Side-chain substitutions in a nanobody designed against 4a-hydroxytetrahydrobiopterin dehydratase

The target is a bacterial 4a-hydroxytetrahydrobiopterin dehydratase from Pseudomonadota. The site is made up of one face of a helix, a neighbouring strand and the loops around them, and the binder is a 122-residue nanobody. All structures and outcomes here come from a structural model, so treat them as plausible predictions that no experiment has checked.

Target sequence: MMEPTALESSKESARDAALSAAPGWQWSERPPSLFRRFQFGSYGQTRQFLDRLAEQSDALGVQPQNINFGTTYVNVTISASGPNLSESECRLAAELGRLATA

Starting nanobody: EVQLLESGGGEVQPGGSLRLSCAASGFTISNFLMSWYRQAPGKQREWVSVITNGGDTDYAESVKGRFTISRDNAKNTLYLQMSSLRAEDTAVYYCTSFLLRGGGGPHIVDYWGQGTLVTVKP

Structure prediction before any mutation:
Amino acid sequence: MMEPTALESSKESARDAALSAAPGWQWSERPPSLFRRFQFGSYGQTRQFLDRLAEQSDALGVQPQNINFGTTYVNVTISASGPNLSESECRLAAELGRLATA
Amino acid sequence: EVQLLESGGGEVQPGGSLRLSCAASGFTISNFLMSWYRQAPGKQREWVSVITNGGDTDYAESVKGRFTISRDNAKNTLYLQMSSLRAEDTAVYYCTSFLLRGGGGPHIVDYWGQGTLVTVKP
Repeated sequence: MMEPTALESSKESARDAALSAAPGWQWSERPPSLFRRFQFGSYGQTRQFLDRLAEQSDALGVQPQNINFGTTYVNVTISASGPNLSESECRLAAELGRLATA
Repeated sequence: EVQLLESGGGEVQPGGSLRLSCAASGFTISNFLMSWYRQAPGKQREWVSVITNGGDTDYAESVKGRFTISRDNAKNTLYLQMSSLRAEDTAVYYCTSFLLRGGGGPHIVDYWGQGTLVTVKP
């Protein structure tokens, strides 16, 4: 039975780590990316989330590839700046998930 | 210079009505997400209502059915029609604008007026 290449194994490990750290996010490739749609009960909640997102993005030094929002939702795409998602990129995804359930 | 100037506050009896206005200068309100916030004495500032550039609206639960947000883009003015006022509506009301910019990370552009006092007598 042929083993995956070191590069393929490294990508699978990075993907698994990202998805484990950030439940509720969707994975995509080219480049490796995490996507999540957050839903809120009101604009007051949505705006509070946007405020926290900006703070966390600055604190972690991670710039989401895309942010799209309305009165009760925020769509976030975090894309790898290198060959795989970095620890900071995955941490931002994880922190946003925690903020959304708080 | 960007300015948001609220007016229309005052004293009113419970069950009464007031209409707040917010005249904007230095920017075009139709490009922003416009909101009302309020702050009662000793309390944290709280969101009241929002209107998007597309005209979608939302309201805090405490004011739904009693308050109506609207705007007149030709006059560059935001409004809050308040009816069925209650003692707990007593607060300074602030007009705000919001824009989220990209480029180097998410950046919030946020303008605030000085506020107008609404007092609902007991």

Numbering runs sequentially along each chain and follows no antibody scheme. On the target, the helix supplies Y43, G44, R47, L50, D51, L53, A54 and S57, and the strand supplies Q65, N66, I67 and F69. Loop residues S42, Q63, P64, G70, T71 and T72 complete the site.

In the starting nanobody, L33 of CDR1, W47 of the framework, and V50 and D58 of CDR2 gather around target Y43. CDR3 lies across the helix and strand through F98, L100, P106 and I108, while its G104 backbone hydrogen bonds to target Q63 and its D110 forms a salt bridge with target R47. Each step makes one substitution in the parent, meaning the best design so far, and is compared with it.

Step 1 is F98->D in CDR3, and it ranks far lower than the parent. The phenylalanine rests against target R47, L50 and F69, spanning helix and strand, whereas the aspartate variant cannot be placed on the target with confidence. A carboxylate might look like a good partner for R47, but losing the ring and putting a charge beside L50 and F69 probably costs much more than that pairing could return.

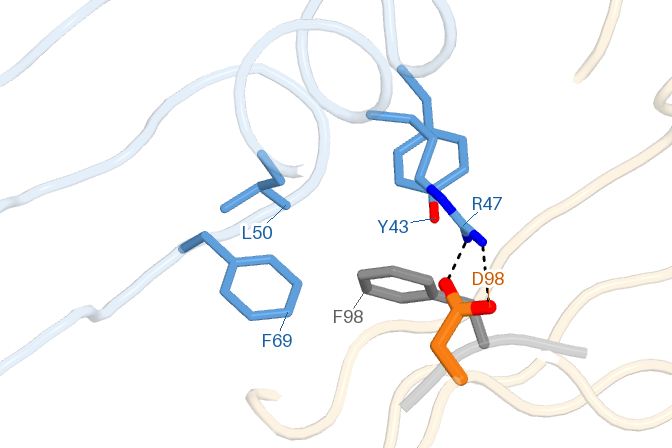
Binder F98->D beside target Y43, R47, L50 and F69, with the old side chain gray, the new one orange and target residues blue. In every panel, a dashed line is a polar contact in that particular model; some don't hold up in repeat predictions, and the text doesn't count them.

In step 2, L100->H in CDR3 gives a large predicted loss. Leucine lies against I67 and F69 on the target strand, and with histidine no reliable binding arrangement emerges. The likely trouble is that a rigid ring with polar nitrogens is a poor match for this hydrophobic patch.

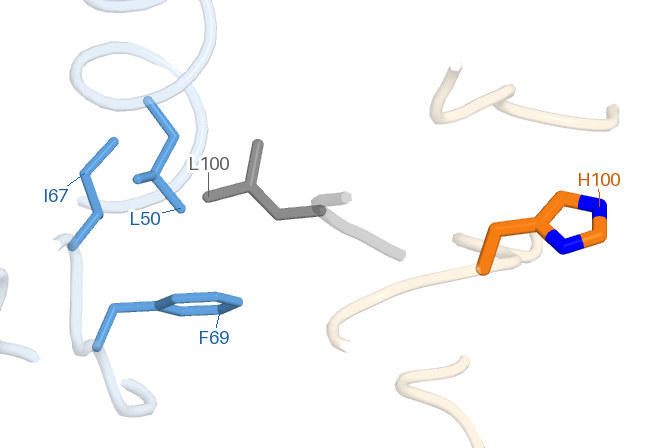
Binder L100->H, laid onto the parent's pose, with target L50, I67 and F69.

Step 3, P106->V further along CDR3, is predicted to bind better. Proline contacts target L53, A54, S57, P64 and I67, and valine contacts the same residues, so the contacts alone do not explain the gain. Valine may fit this mostly nonpolar surface more closely, or free the loop from proline's backbone restriction. This variant becomes the parent.

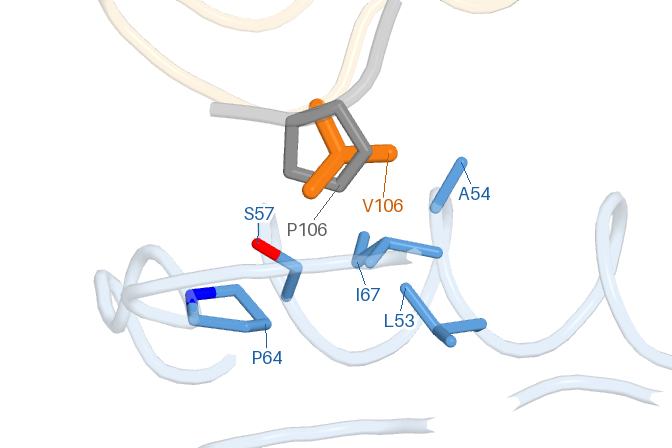
Binder P106->V with target L53, A54, S57, P64 and I67.

Step 4 tries F98->Q, which ranks far lower. The ring's contacts with target R47, L50 and F69 give way to a complex too uncertain to interpret. Since glutamine is neutral, aspartate's charge is unlikely to be the whole explanation for step 1. Both substitutions remove a broad nonpolar surface.

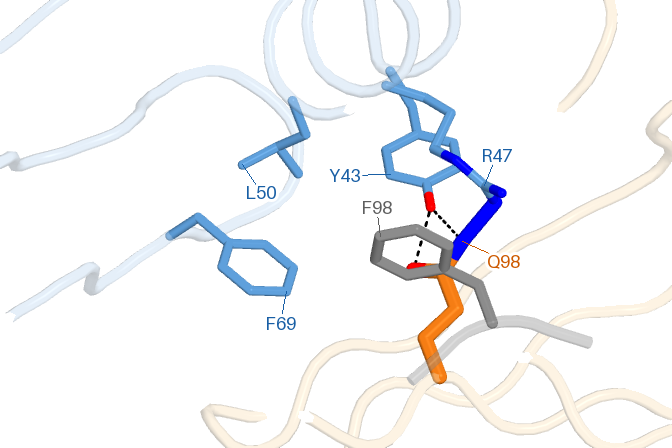
Binder F98->Q with target Y43, R47, L50 and F69.

With D58->A in CDR2, step 5 ranks about level with the parent. Aspartate hydrogen bonds to the backbone of target Y43, while alanine makes no consistent contact with the target. That bond seems to add little on balance, perhaps because water can satisfy the same groups. The parent keeps D58.

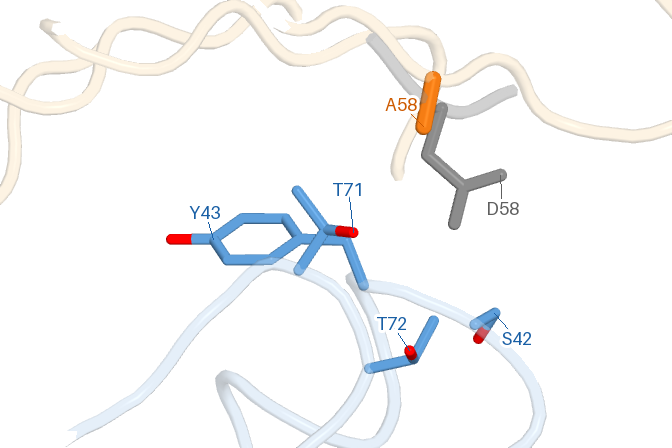
Binder D58->A near target S42, Y43, T71 and T72.

Step 6 is L100->Y, and the variant is predicted to bind much worse. Tyrosine keeps leucine's contacts with target I67 and F69 and also reaches target L50, while binder D58 picks up target T71. The wider contact does not account for a loss. Taken with histidine, the result suggests that this spot suits an aliphatic side chain better than a flat ring bearing a polar group.

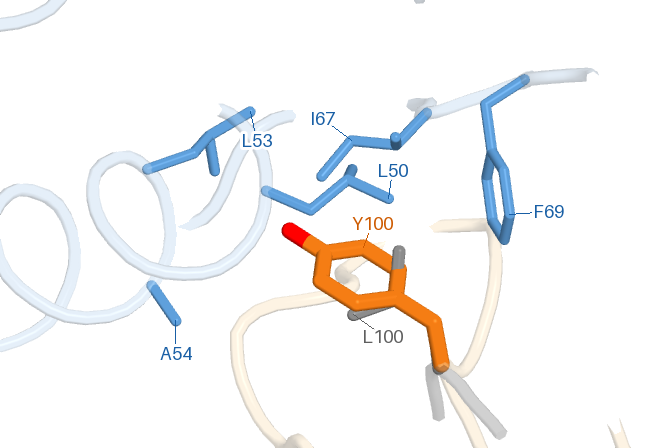
Binder L100->Y with target L50, L53, A54, I67 and F69.

In step 7, V106->N ranks far below the parent. Valine sits among target L53, A54, S57, P64 and I67, but the model finds no dependable placement for the asparagine variant. The two side chains are similar in size, which points to polarity: an amide would have to shed water here with few hydrogen-bonding partners to compensate.

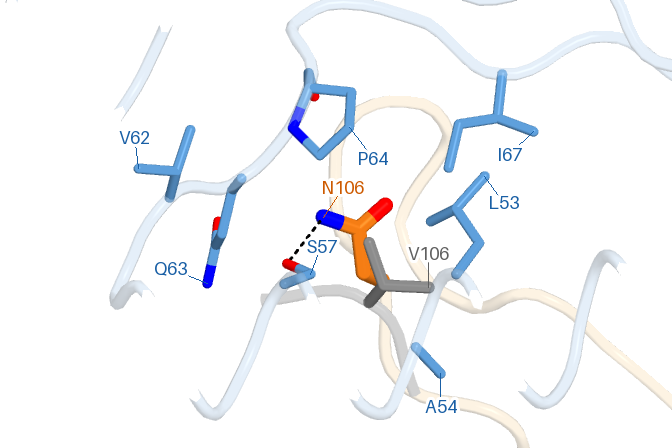
Binder V106->N with target L53, A54, S57, V62, Q63, P64 and I67.

Step 8 makes L33->F in CDR1, for a large predicted gain. Leucine reaches only target Y43, whereas phenylalanine keeps Y43 and extends to F69 and G70. Elsewhere, binder D58 gains contact with target T71 and binder V106 loses target P64. The larger ring plausibly fills space between the aromatic target residues that leucine leaves open. F33 joins V106 in the parent.

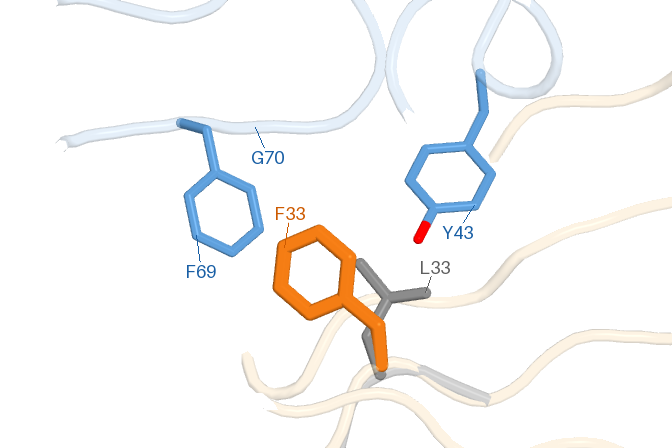
Binder L33->F with target Y43, F69 and G70.

Step 9, F98->N, is predicted to bind much worse. Asparagine hydrogen bonds to target Y43 and R47, replacing the ring's packing against target R47, L50 and F69. Binder I108 now reaches target L50, but binder D58, L100 and G104 lose their respective interactions with target T71, I67 and Q63. Binder D110 also ends up near target D51, another negative charge. The new hydrogen bonds apparently cannot pay for the missing ring and the disturbance around it.

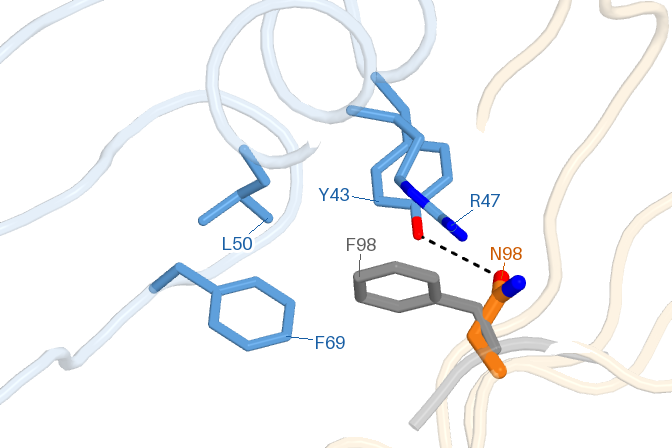
Binder F98->N with target Y43, R47, L50 and F69.

For step 10, G104->H in CDR3 leaves the ranking essentially unchanged. Glycine's backbone hydrogen bonds to target Q63, and histidine only grazes that residue. This position appears to have room for a side chain, and its hydrogen bond seems dispensable. With no gain, G104 stays.

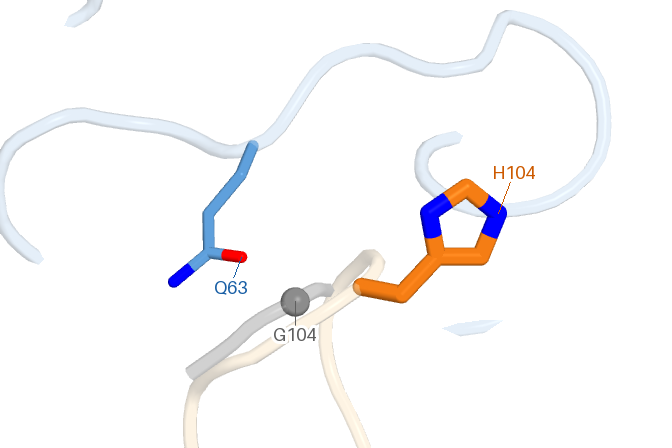
Binder G104->H beside target Q63.

Step 11 puts T52->Q into CDR2, and it ranks far lower. Threonine has only a glancing contact with target T71, and glutamine brushes G70 and T71 just as lightly, while binder V106 regains target P64. These small changes do not explain so large a loss. One possibility is that the short, branched threonine helps hold CDR2 in shape.

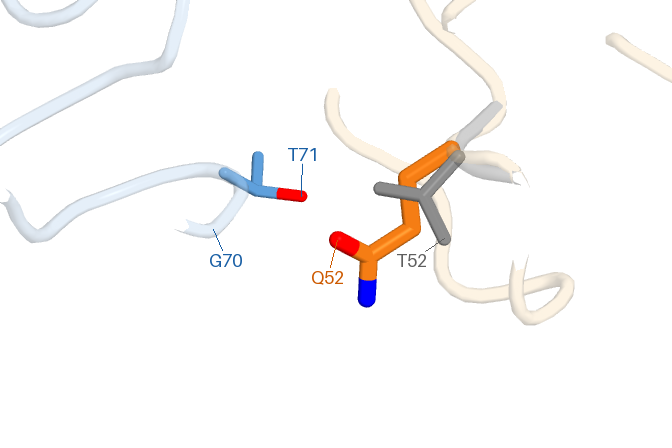
Binder T52->Q near target G70 and T71.

In step 12, the binder's V50->L, also in CDR2, brings a large predicted loss. Valine contacts target Y43, and leucine keeps that contact and adds T71. Nothing obvious is lost, so the cause is uncertain, but the longer side chain may crowd the binder residues that already surround target Y43.

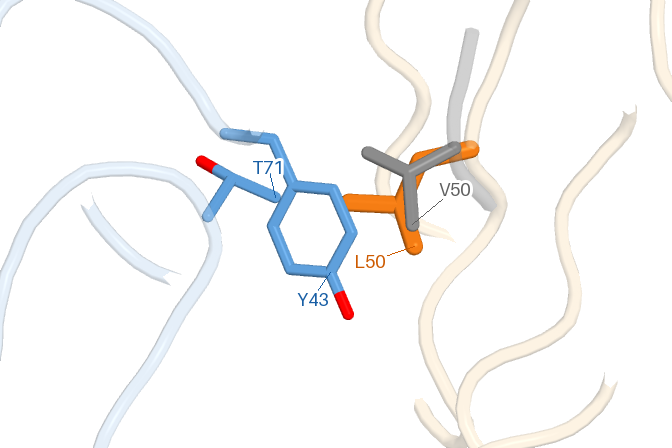
Binder V50->L with target Y43 and T71.

Step 13 tries V50->S at the same position, and this too ranks far lower. Serine gives up valine's contact with target Y43 and only skims T71. Binder W47 comes away from target S42 and G44, and binder D58 trades its hydrogen bond to the Y43 backbone for one to T71. Binder F33 gains contact with target T71, and the binder G103 backbone bonds to target Q63. The nanobody seems to shift when this nonpolar support goes. With leucine also faring badly, both size and hydrophobicity probably matter here.

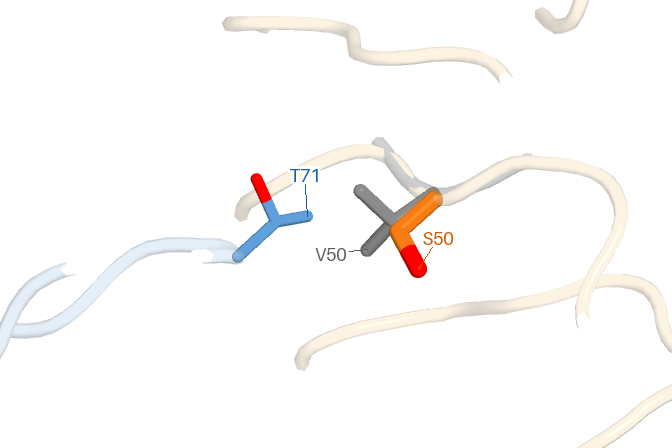
Binder V50->S near target T71, with the parent laid onto the variant's pose.

Step 14 is F98->I, which is predicted to bind far worse. Isoleucine holds on to target R47 but misses L50 and F69. Binder I108 picks up target L50, while binder D58 loses target T71, binder L100 loses target I67, and the binder G105 backbone loses a hydrogen bond to target Q63. Hydrophobicity alone looks insufficient at position 98, which seems to need the reach and flat face of the ring.

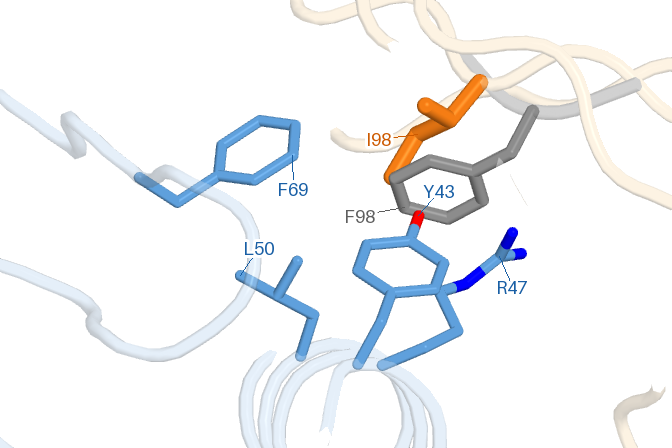
Binder F98->I with target Y43, R47, L50 and F69.

With G102->L in CDR3, step 15 ranks higher than the parent. Glycine scarcely reaches target Q63, whereas leucine lies against Q63, N66 and I67, and the backbone of binder G103 gains a hydrogen bond to Q63. The benefit probably comes from covering more of the strand, including hydrophobic I67, and perhaps from steadying a glycine-rich loop. L102 is carried forward with F33 and V106.

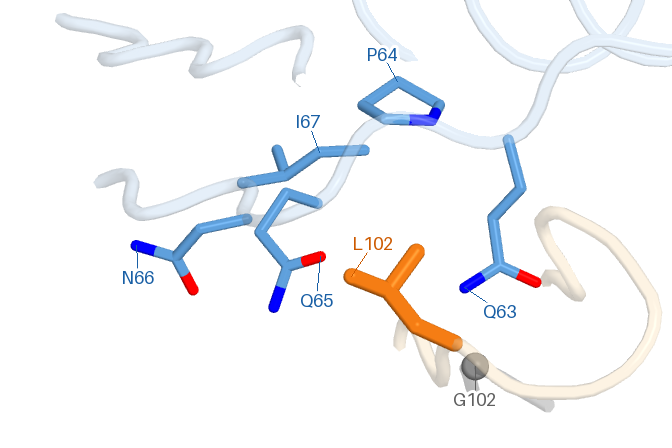
Binder G102->L with target Q63, P64, Q65, N66 and I67.

Step 16, F98->V, produces a large predicted loss. Where phenylalanine presses against target R47, L50 and F69, valine makes only faint contact with Y43 and R47. Binder I108 again reaches target L50, as it does with asparagine or isoleucine at 98, without rescuing the design. Valine is presumably too short to bridge helix and strand.

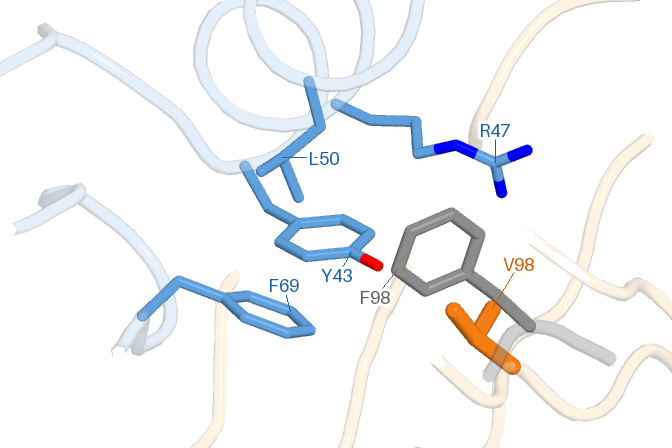
Binder F98->V with target Y43, R47, L50 and F69.

Step 17 restores the starting residue with V106->P, and it ranks lower. Proline keeps valine's contacts with target L53, A54, S57 and I67 and adds P64. However, target Q63 loses both its contact with binder L102 and its hydrogen bond to the binder G103 backbone. This agrees with step 3 and suggests that proline restricts how the neighbouring loop can settle. V106 stays.

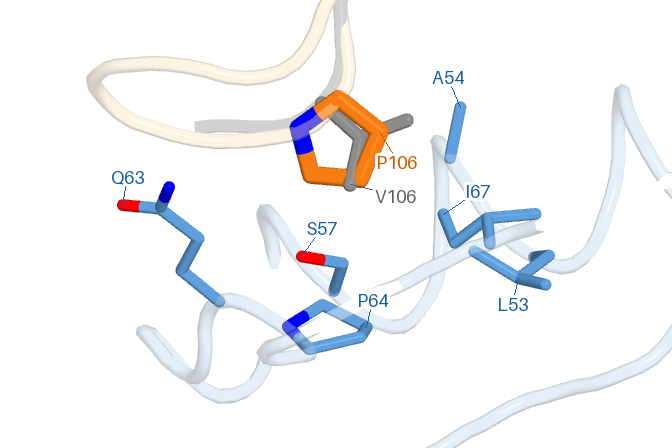
Binder V106->P with target L53, A54, S57, Q63, P64 and I67.

The best design overall is the one from step 15, carrying L33->F + G102->L + P106->V. It ranks far higher than the starting nanobody, and its interface is predicted with confidence.

Final nanobody: EVQLLESGGGEVQPGGSLRLSCAASGFTISNFFMSWYRQAPGKQREWVSVITNGGDTDYAESVKGRFTISRDNAKNTLYLQMSSLRAEDTAVYYCTSFLLRLGGGVHIVDYWGQGTLVTVKP

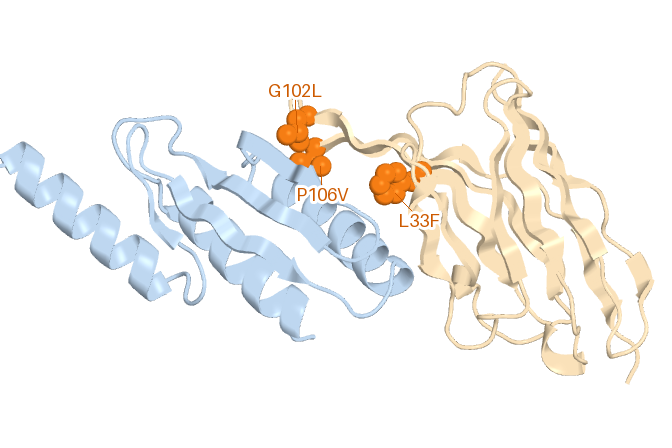
The whole final complex, with the target pale blue, the binder pale orange and the side chains that differ from the start as orange spheres.

For this target, the predictions favor a binder with closely fitted nonpolar side chains across the helix and strand. Phenylalanine is preferred at binder position 33, against target Y43, F69 and G70, and at 98, against target R47, L50 and F69. Leucines at binder 100 and 102 cover the strand around target I67. Compact valines suit binder 50, beside target Y43, and binder 106, against target L53, A54, S57 and I67. Binder W47, I108 and the salt bridge from binder D110 to target R47 remain in the modelled interface, though no substitution tests them. The hydrogen bonds from binder D58 and G104 each appear to matter less.

The predictions argue against polar replacements at binder 50, 98, 100 and 106, and against smaller aliphatic residues at 98. They also disfavor tyrosine at 100, leucine at 50, glutamine in place of T52 and, less strongly, proline at 106. An added contact or hydrogen bond is a poor guide on its own here, since the favored side chains match both the shape and the nonpolar character of the surface they cover.